# Shaping an antibody against an AP2-like integrase domain

A phenylalanine near the end of the target chain is the landmark of this site. The starting antibody packs its CDR-H2 loop against it, while the neighboring framework pairs with its backbone. The target is an AP2-like integrase N-terminal domain-containing protein from Candidatus Saccharibacteria.

Target sequence: MAYIRKFKTGSDATGVQVCYKERGKVVRTVHVGSAKTEKGITKLLKKAQAIIDEEKTPMFNLDKFNG

Starting antibody Fv: VH: QVQLVQSGPEVKKPGASVKVSCKASGYNIFEHETSWVRQAPGQGLEWLGWIWPILRQTNYAQKFQGRVTMTTDTSTSTASMELRSLRSDDTAVYYCARDPLDGFITDDGEEVQGESPWGQGTLVTVSS VL: DIQMTQSPVSLSASVGDRVTITCRASQSIDDELNWYQQKPGRAPKLLIYYTDSLATGGPSRFSGRGSETEFSLTISSLQPEDFATYYCQQSDDDPWTFGQGTKLEIK

A model of the two together, with the target as the first chain:
């Protein structure tokens, strides 16, 4: 169970995270970044969604990645 | 605390390949993109591409498409870049770096942005 | 690719001078413009990100401004340790592209 979280940072920017929830608790947080503009926030939201979508892929050896 | 440490200098002949490694500490390299940038002697900065393990994606600059391969091994916290079919104009210092606008959470749980650690650089010399 | 044009290519100035370096993007990059300082034999060091945000540990005499296609870096009172080459860099779109650099020499 993953969802995107937006929040206001101490620097007056918008932060974006991916949060993973198990049995009602947040068990993992991936910080995507923060931005001050609507364009920047939109880019972070797209990255956050891509992270969520990739996590739905069947598990392989995640330690190594060859591009 | 957050740092990138690169492998030592390399001397290669034209036609050979080189692999430069970059060990990250203080954050989880699986969750973040790593970029590679080079600088020929006395010249400016040239981006080669990035690798982002959690997305299982790379993006290589068109100039290097077909000659470059980027990899990561999260168990050793290491990113690597291999450049094949070397030429004398590939002589440069090669850097690994993070996107300056990419944020992360430190081992102490602090959100950080505005740090862009670069590796110390790896000189690759290609000479006949 | 977004072309970044930096000016001047080099300059000489005295300790205490105000120095301004400019950077023009070939298309709008919003506020995603970063500035780096590089000393001989060293890796580039981030000075300014997001046009005007000072990087961690950066001296307050450095400031950035601009938007869209026109940007500048200003050193309010030049110090001897500011001898370096300065690069602008856009991170709005891949590939990252850098200005050609400004070599700053202290008289």
């Amino acid at each position: 169970m993953a969802y995107i979280r937006k929040f206001k940072t101490g620097s007056d920017a918008t932060g974006v995270q991916v949060c993973y929830k198990e049995r009602g608790k947040v068990v993992r947080t991936v910080h995507v970044g923060s931005a001050k503009t609507e364009k920047g926030i939109t880019k972070l939201l797209k990255k956050a969604q891509a992270i969520i979508d990739e996590e739905k892929t069947p598990m392989f050896n995640l330690d190594k990645f060859n591009g | 605390q957050v740092q990138l440490v690169q492998s030592g200098p390399e001397v290669k002949k034209p036609g050979a390949s080189v692999k430069v490694s970059c060990k990250a500490s203080g954050y989880n390299i699986f969750e973040h993109e790593t970029s590679w940038v080079r600088q020929a002697p006395g010249q400016g900065l040239e981006w080669l591409g990035w690798i982002w393990p959690i997305l299982r994606q790379t993006n290589y600059a068109q100039k290097f498409q077909g000659r470059v391969t980027m990899t990561t091994d999260t168990s050793t916290s290491t990113a690597s870049m291999e450049l094949r079919s070397l030429r004398s104009d590939d002589t440069a210092v090669y850097y690994c770096a993070r996107d300056p606008l990419d944020g992360f959470i430190t081992d102490d749980g602090e959100e950080v942005q505005g740090e862009s650690p670069w590796g110390q650089g790896t000189l690759v010399t290609v000479s006949s | 690719d977004i072309q970044m044009t930096q000016s001047p290519v080099s300059l000489s100035a005295s300790v205490g001078d105000r120095v301004t370096i400019t950077c023009r993007a070939s298309q709008s990059i919003d506020d995603e413009l970063n500035w780096y300082q590089q000393k001989p034999g060293r890796a580039p060091k981030l000075l300014i990100y997001y046009t005007d945000s000072l990087a961690t540990g950066g001296p307050s005499r450095f400031s950035g401004r601009g938007s869209e296609t026109e940007f500048s870096l200003t050193i309010s009172s030049l110090q001897p340790e500011d001898f370096a080459t300065y690069y602008c860099q856009q991170s709005d779109d891949d590939p990252w592209t850098f200005g050609q650099g400004t070599k700053l020499e202290i008289k």

All structures and binding effects here come from computation, not experiment. HC and LC mark the antibody's heavy and light chains, each numbered sequentially. Unmarked residues, such as that phenylalanine, F65, belong to the target. Each round edits the current lead, the best design so far.

## Round 1

What does HC D107L do in CDR-H3? The predicted effect is neutral. Neither aspartate nor leucine steadily touches the target. Elsewhere, HC E111 gains a hydrogen bond to Q17 and HC D73 loses its salt bridge to K64. The starting design remains the current lead.

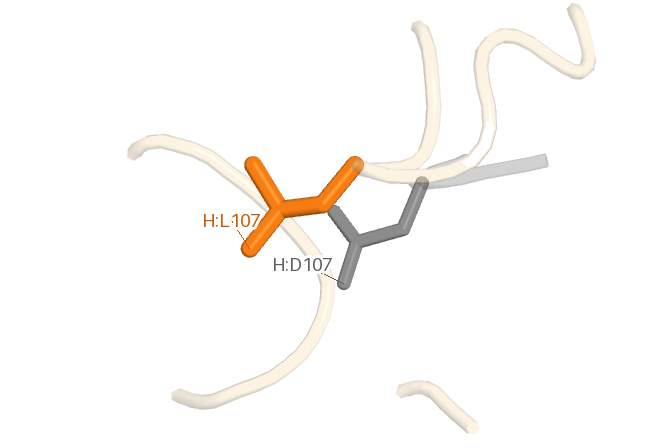
HC D107L, with no target residue near enough to draw; close-ups show old side chains gray, new ones orange and target residues blue. These views use one predicted model apiece and draw its polar contacts as dashes; the text goes by what most predictions agree on, which may be fewer bonds.

## Round 2

How do HC F30E and HC L55G fare together? The pair is computed to be unfavorable and is dropped. HC F30 had rested on L62, and HC L55 on the helix residues A50 and I51. The variant has no reliable placement, so lost hydrophobic packing is only a plausible cause.

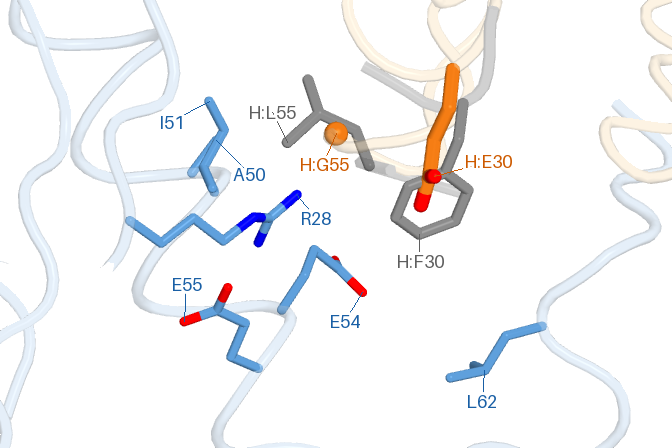
HC F30E and HC L55G near A50, I51 and L62.

## Round 3

What happens with HC G103E in CDR-H3? The predicted effect is negative, so the current lead stands. The glycine only grazed H31, V32 and G33. With glutamate, the binding arrangement is uncertain, and the contacts cannot say why.

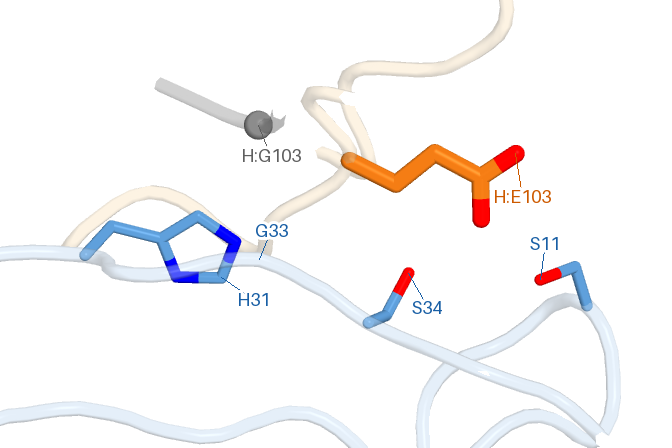
HC G103E, overlaid on the earlier pose, near S11, H31, G33 and S34.

## Round 4

Does LC Y50W in CDR-L2 change anything? The predicted effect is about nil, and the edit is not kept. Tyrosine hydrogen-bonds to the S34 backbone and leans on A35. Tryptophan gives up that bond but covers A13, S34, A35 and K36, perhaps an even trade.

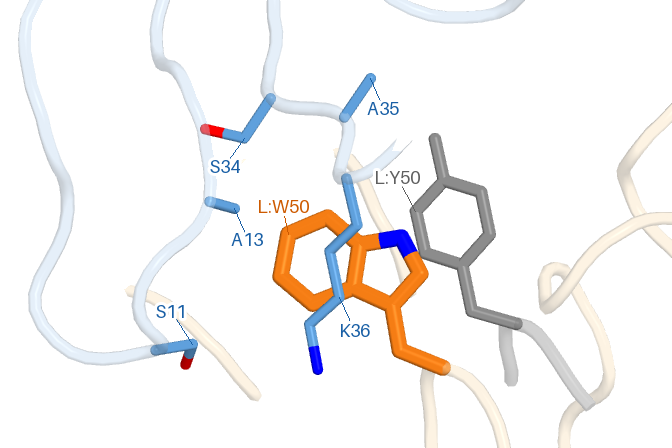
LC Y50W beside A13, S34, A35 and K36.

## Round 5

What comes of combining HC E31D, HC D99K, HC L101I and HC G103E? The set is computed to be favorable and becomes the current lead.

HC D31 preserves the salt bridge to R28 and the packing on V30, while HC K99, like the aspartate before it, has no steady partner. HC I101 packs against H31, where leucine only brushed S34. The antibody shifts, letting HC E103 pair backbones with G10 and HC D102 hydrogen-bond to T9, although salt bridges to K43 and K47 are lost. HC G103E was unfavorable alone, so its value seems to depend on its company.

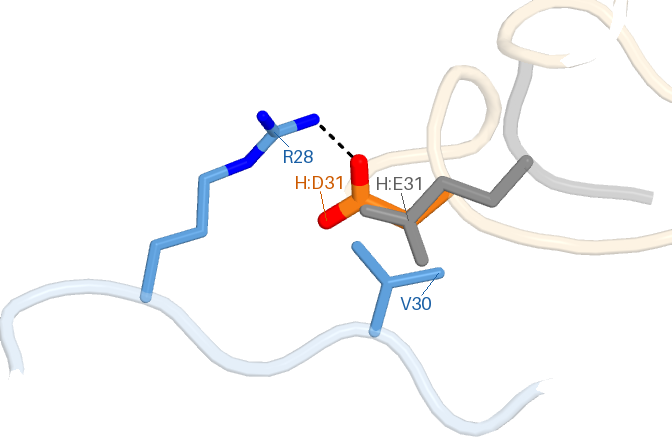
HC E31D beside R28 and V30.

## Round 6

Where do HC F30E, HC D31W, HC R56T and HC F104E take the design? The predicted effect is strongly negative, and all are discarded. HC F30 had only skimmed the target, but HC D31 and HC R56 formed salt bridges with R28 and E54, and HC F104 lay against F7, Q17 and H31. No dependable pose emerges. Removing two charge pairs and an aromatic contact together may be too much.

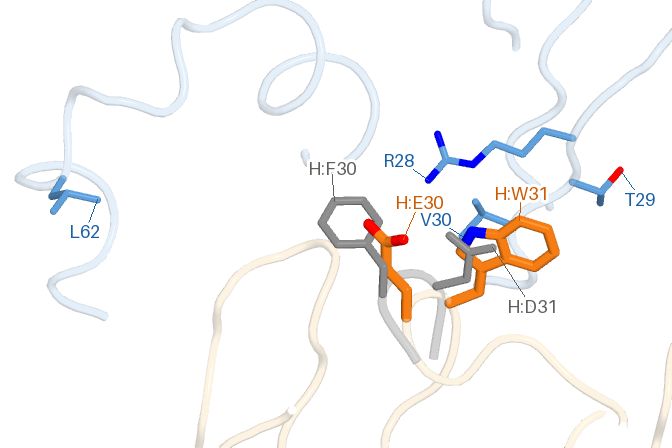
HC F30E and HC D31W near R28, V30 and L62.

## Round 7

And HC D31Q with HC F104L and LC D30T? This trio is computed to be unfavorable, leaving the current lead in place. Neutral HC Q31 still touches V30 but cannot form the R28 salt bridge. HC L104 keeps H31 while losing F7 and Q17, and LC T30 lacks the aspartate's hydrogen bond to T37. Any of these losses could contribute.

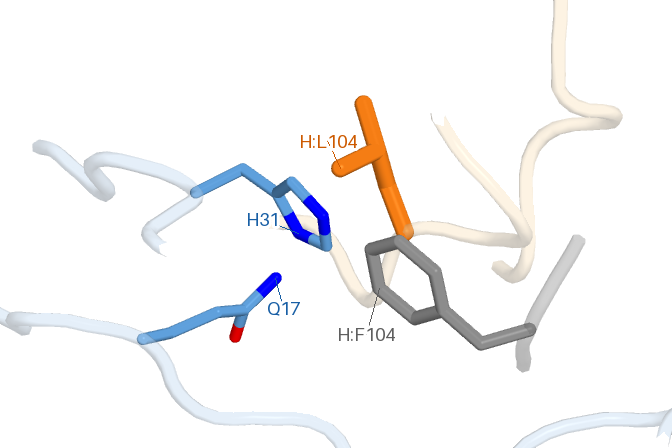
HC F104L near Q17 and H31, with the old binder overlaid on the new pose.

## Round 8

What follows from HC D31E, HC L55P, HC D102P and HC D107P? Together they are computed to be highly unfavorable and are set aside. The old residues engaged R28, the A50/I51 patch, T9 and S11, and R5, respectively. The variant cannot be placed with confidence. Since glutamate at HC 31 reached R28 in the starting design, suspicion falls on the prolines, which constrain loops and lack a backbone NH.

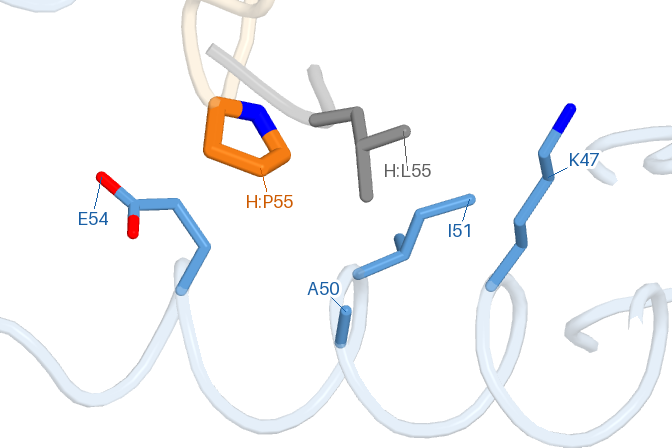
HC L55P, overlaid on the earlier pose, near K47, A50, I51 and E54.

## Round 9

How does the target respond to HC L55M, HC R56I, HC Q57L and LC D93Q? The predicted effect is sharply negative, so none is kept. HC Q57 and LC D93 had little or no contact, but HC L55 covered A50 and I51, and HC R56 bonded to E54 and the K64 backbone while packing on F65. Isoleucine cannot make arginine's side-chain bonds, a possible cause, though the new pose is too uncertain to tell.

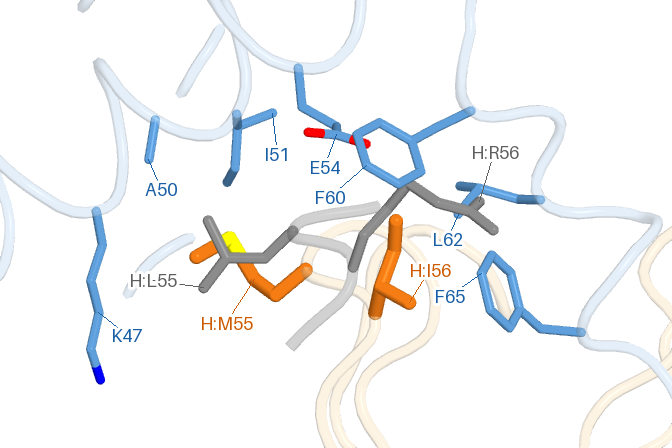
HC L55M and HC R56I near A50, I51, E54 and F65.

## Round 10

What about HC I105L, which swaps one isomer for another? It is computed to be favorable and joins the current lead. The isoleucine had no steady contact. Leucine packs on R5 and F7, and its backbone hydrogen-bonds to R5 and Q17. HC T106 also gains a backbone bond to R5, while HC D107 leaves R5 for V26 and HC F104 lets go of F7. Moving the branch away from the backbone may help the loop settle against these strands.

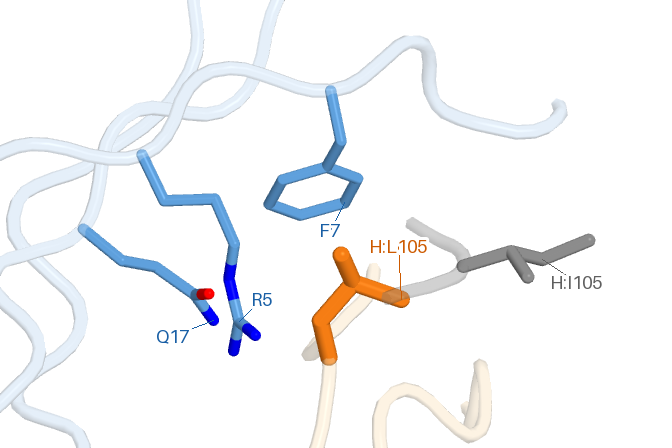
HC I105L near R5, F7 and Q17, with the old binder overlaid on the new pose.

## Round 11

What do HC F104Y, LC T51A and LC D94E bring? The predicted effect is positive, and all three carry forward. HC Y104 rests on H31 as phenylalanine did, LC 51 stays out of steady contact, and LC E94 just grazes K47. These small differences do not explain the gain.

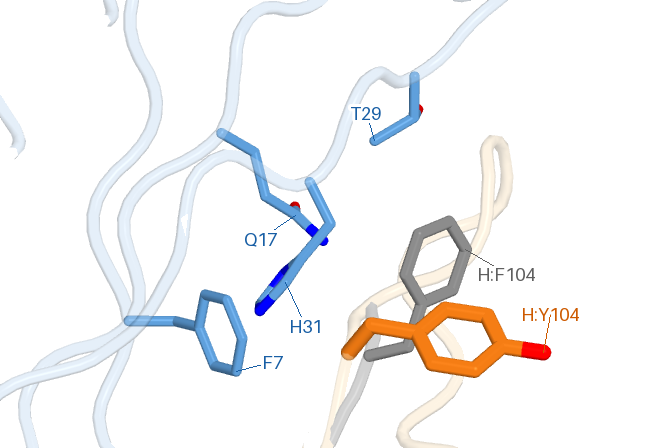
HC F104Y near F7, Q17, T29 and H31.

## Round 12

How do HC I51M and HC Y104D compare with the current lead? They are computed to be strongly unfavorable and are not adopted. HC M51 keeps the packing on F65. HC D104 abandons H31 for a salt bridge to R5 and contact with F7. A new charge pair may not replace a ring against histidine, though the methionine could share the blame.

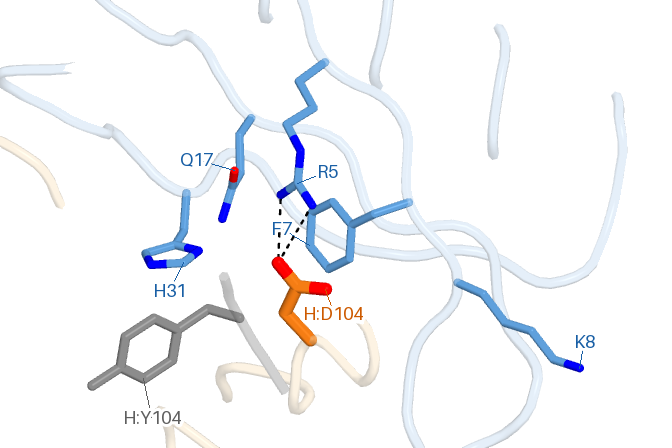
HC Y104D among R5, F7, Q17 and H31.

## Round 13

What results from HC F30L, HC I54G, HC Q57N and LC D92L? The predicted effect is heavily negative, and the current lead stays. The antibody shifts: HC L30 gains a backbone bond to R28, and HC N57 brushes E54 instead of F65. HC G54 loses isoleucine's packing on V30 and I51, while LC L92 retains a backbone bond to K43 but forfeits salt bridges to K39 and K43. Those losses on the helix and strand probably outweigh the gains.

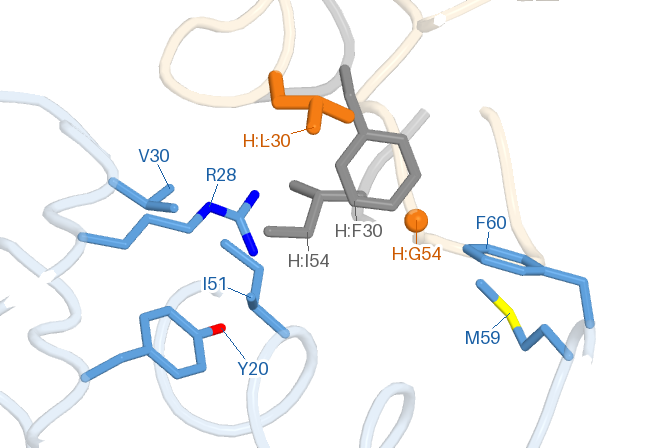
HC F30L and HC I54G near R28, V30, I51 and F60.

## Round 14

What is the effect of HC W52Y with LC S91L? The pair is computed to be favorable and becomes the current lead. The smaller ring keeps K47 but releases V32, and LC 91 has no steady contact either way. HC E33 regains its salt bridge to K47, which HC L55 now packs against, while HC R56 loses its bridge to E54. A closer fit around K47 may help, but neither edit is tested alone.

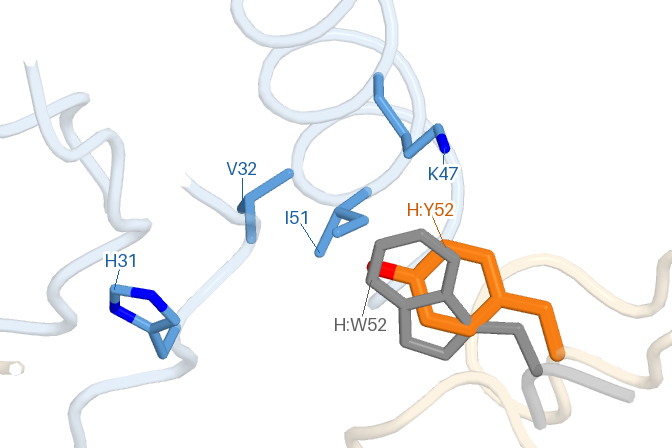
HC W52Y near V32, K47 and I51.

## Round 15

Back in CDR-H3, what does HC D107F do? The predicted effect is negative, so aspartate stays. It packs along V26, V27 and R28 and hydrogen-bonds to T29, whereas phenylalanine only skims this strand. Leucine was neutral here when the position had no steady contact, so the polar group seems to matter once the loop reaches T29.

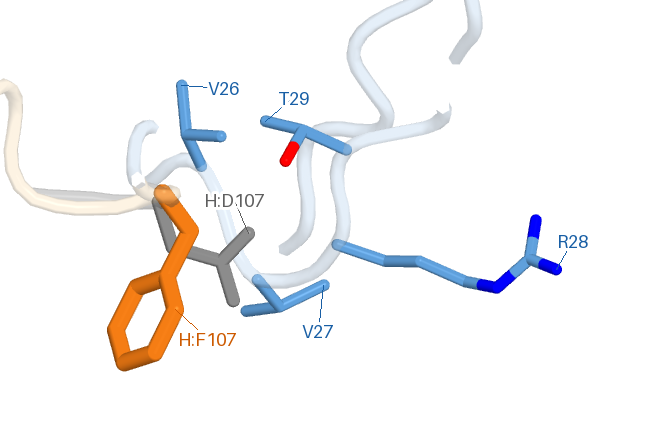
HC D107F beside V26, V27, R28 and T29.

## What this target wants

The best design comes from round 14 and is predicted to bind far better than the start. It carries HC E31D, W52Y, D99K, L101I, G103E, F104Y and I105L, plus LC T51A, S91L and D94E.

Final antibody Fv: VH: QVQLVQSGPEVKKPGASVKVSCKASGYNIFDHETSWVRQAPGQGLEWLGWIYPILRQTNYAQKFQGRVTMTTDTSTSTASMELRSLRSDDTAVYYCARKPIDEYLTDDGEEVQGESPWGQGTLVTVSS VL: DIQMTQSPVSLSASVGDRVTITCRASQSIDDELNWYQQKPGRAPKLLIYYADSLATGGPSRFSGRGSETEFSLTISSLQPEDFATYYCQQLDDEPWTFGQGTKLEIK

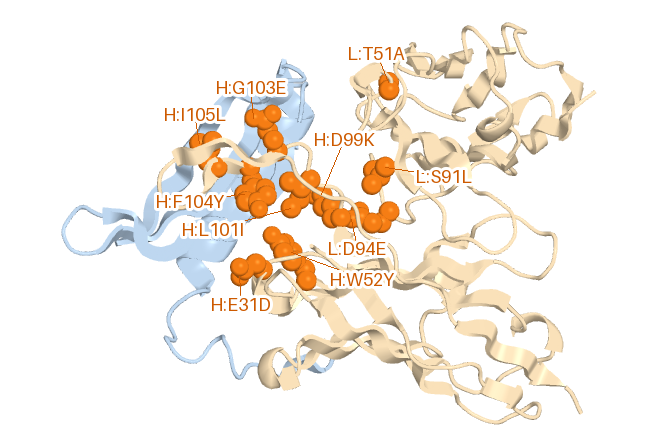
The final complex, with the target pale blue, the antibody pale orange and changed side chains as orange spheres.

The predictions favor acids facing the target's basic residues: HC D31 at R28, HC E33 at K47, and LC D92 at K39 and K43. They favor hydrophobic HC I54 and HC L55 against the helix around I51, with HC Y52 on K47. HC I51 and HC R56 hold F65, beside framework backbone bonds to the target's tail.

In CDR-H3, the preferred pattern is an aromatic ring at HC 104 against H31, leucine at HC 105 against R5 and F7, and aspartates at HC 102 and HC 107 for hydrogen bonds to T9, S11 and T29.

The predictions argue against glycine or proline at the CDR-H2 packing positions, removing charges that have partners, and trading the HC 104 ring for an acid. Those warnings come from grouped edits, so they describe patterns more firmly than individual causes.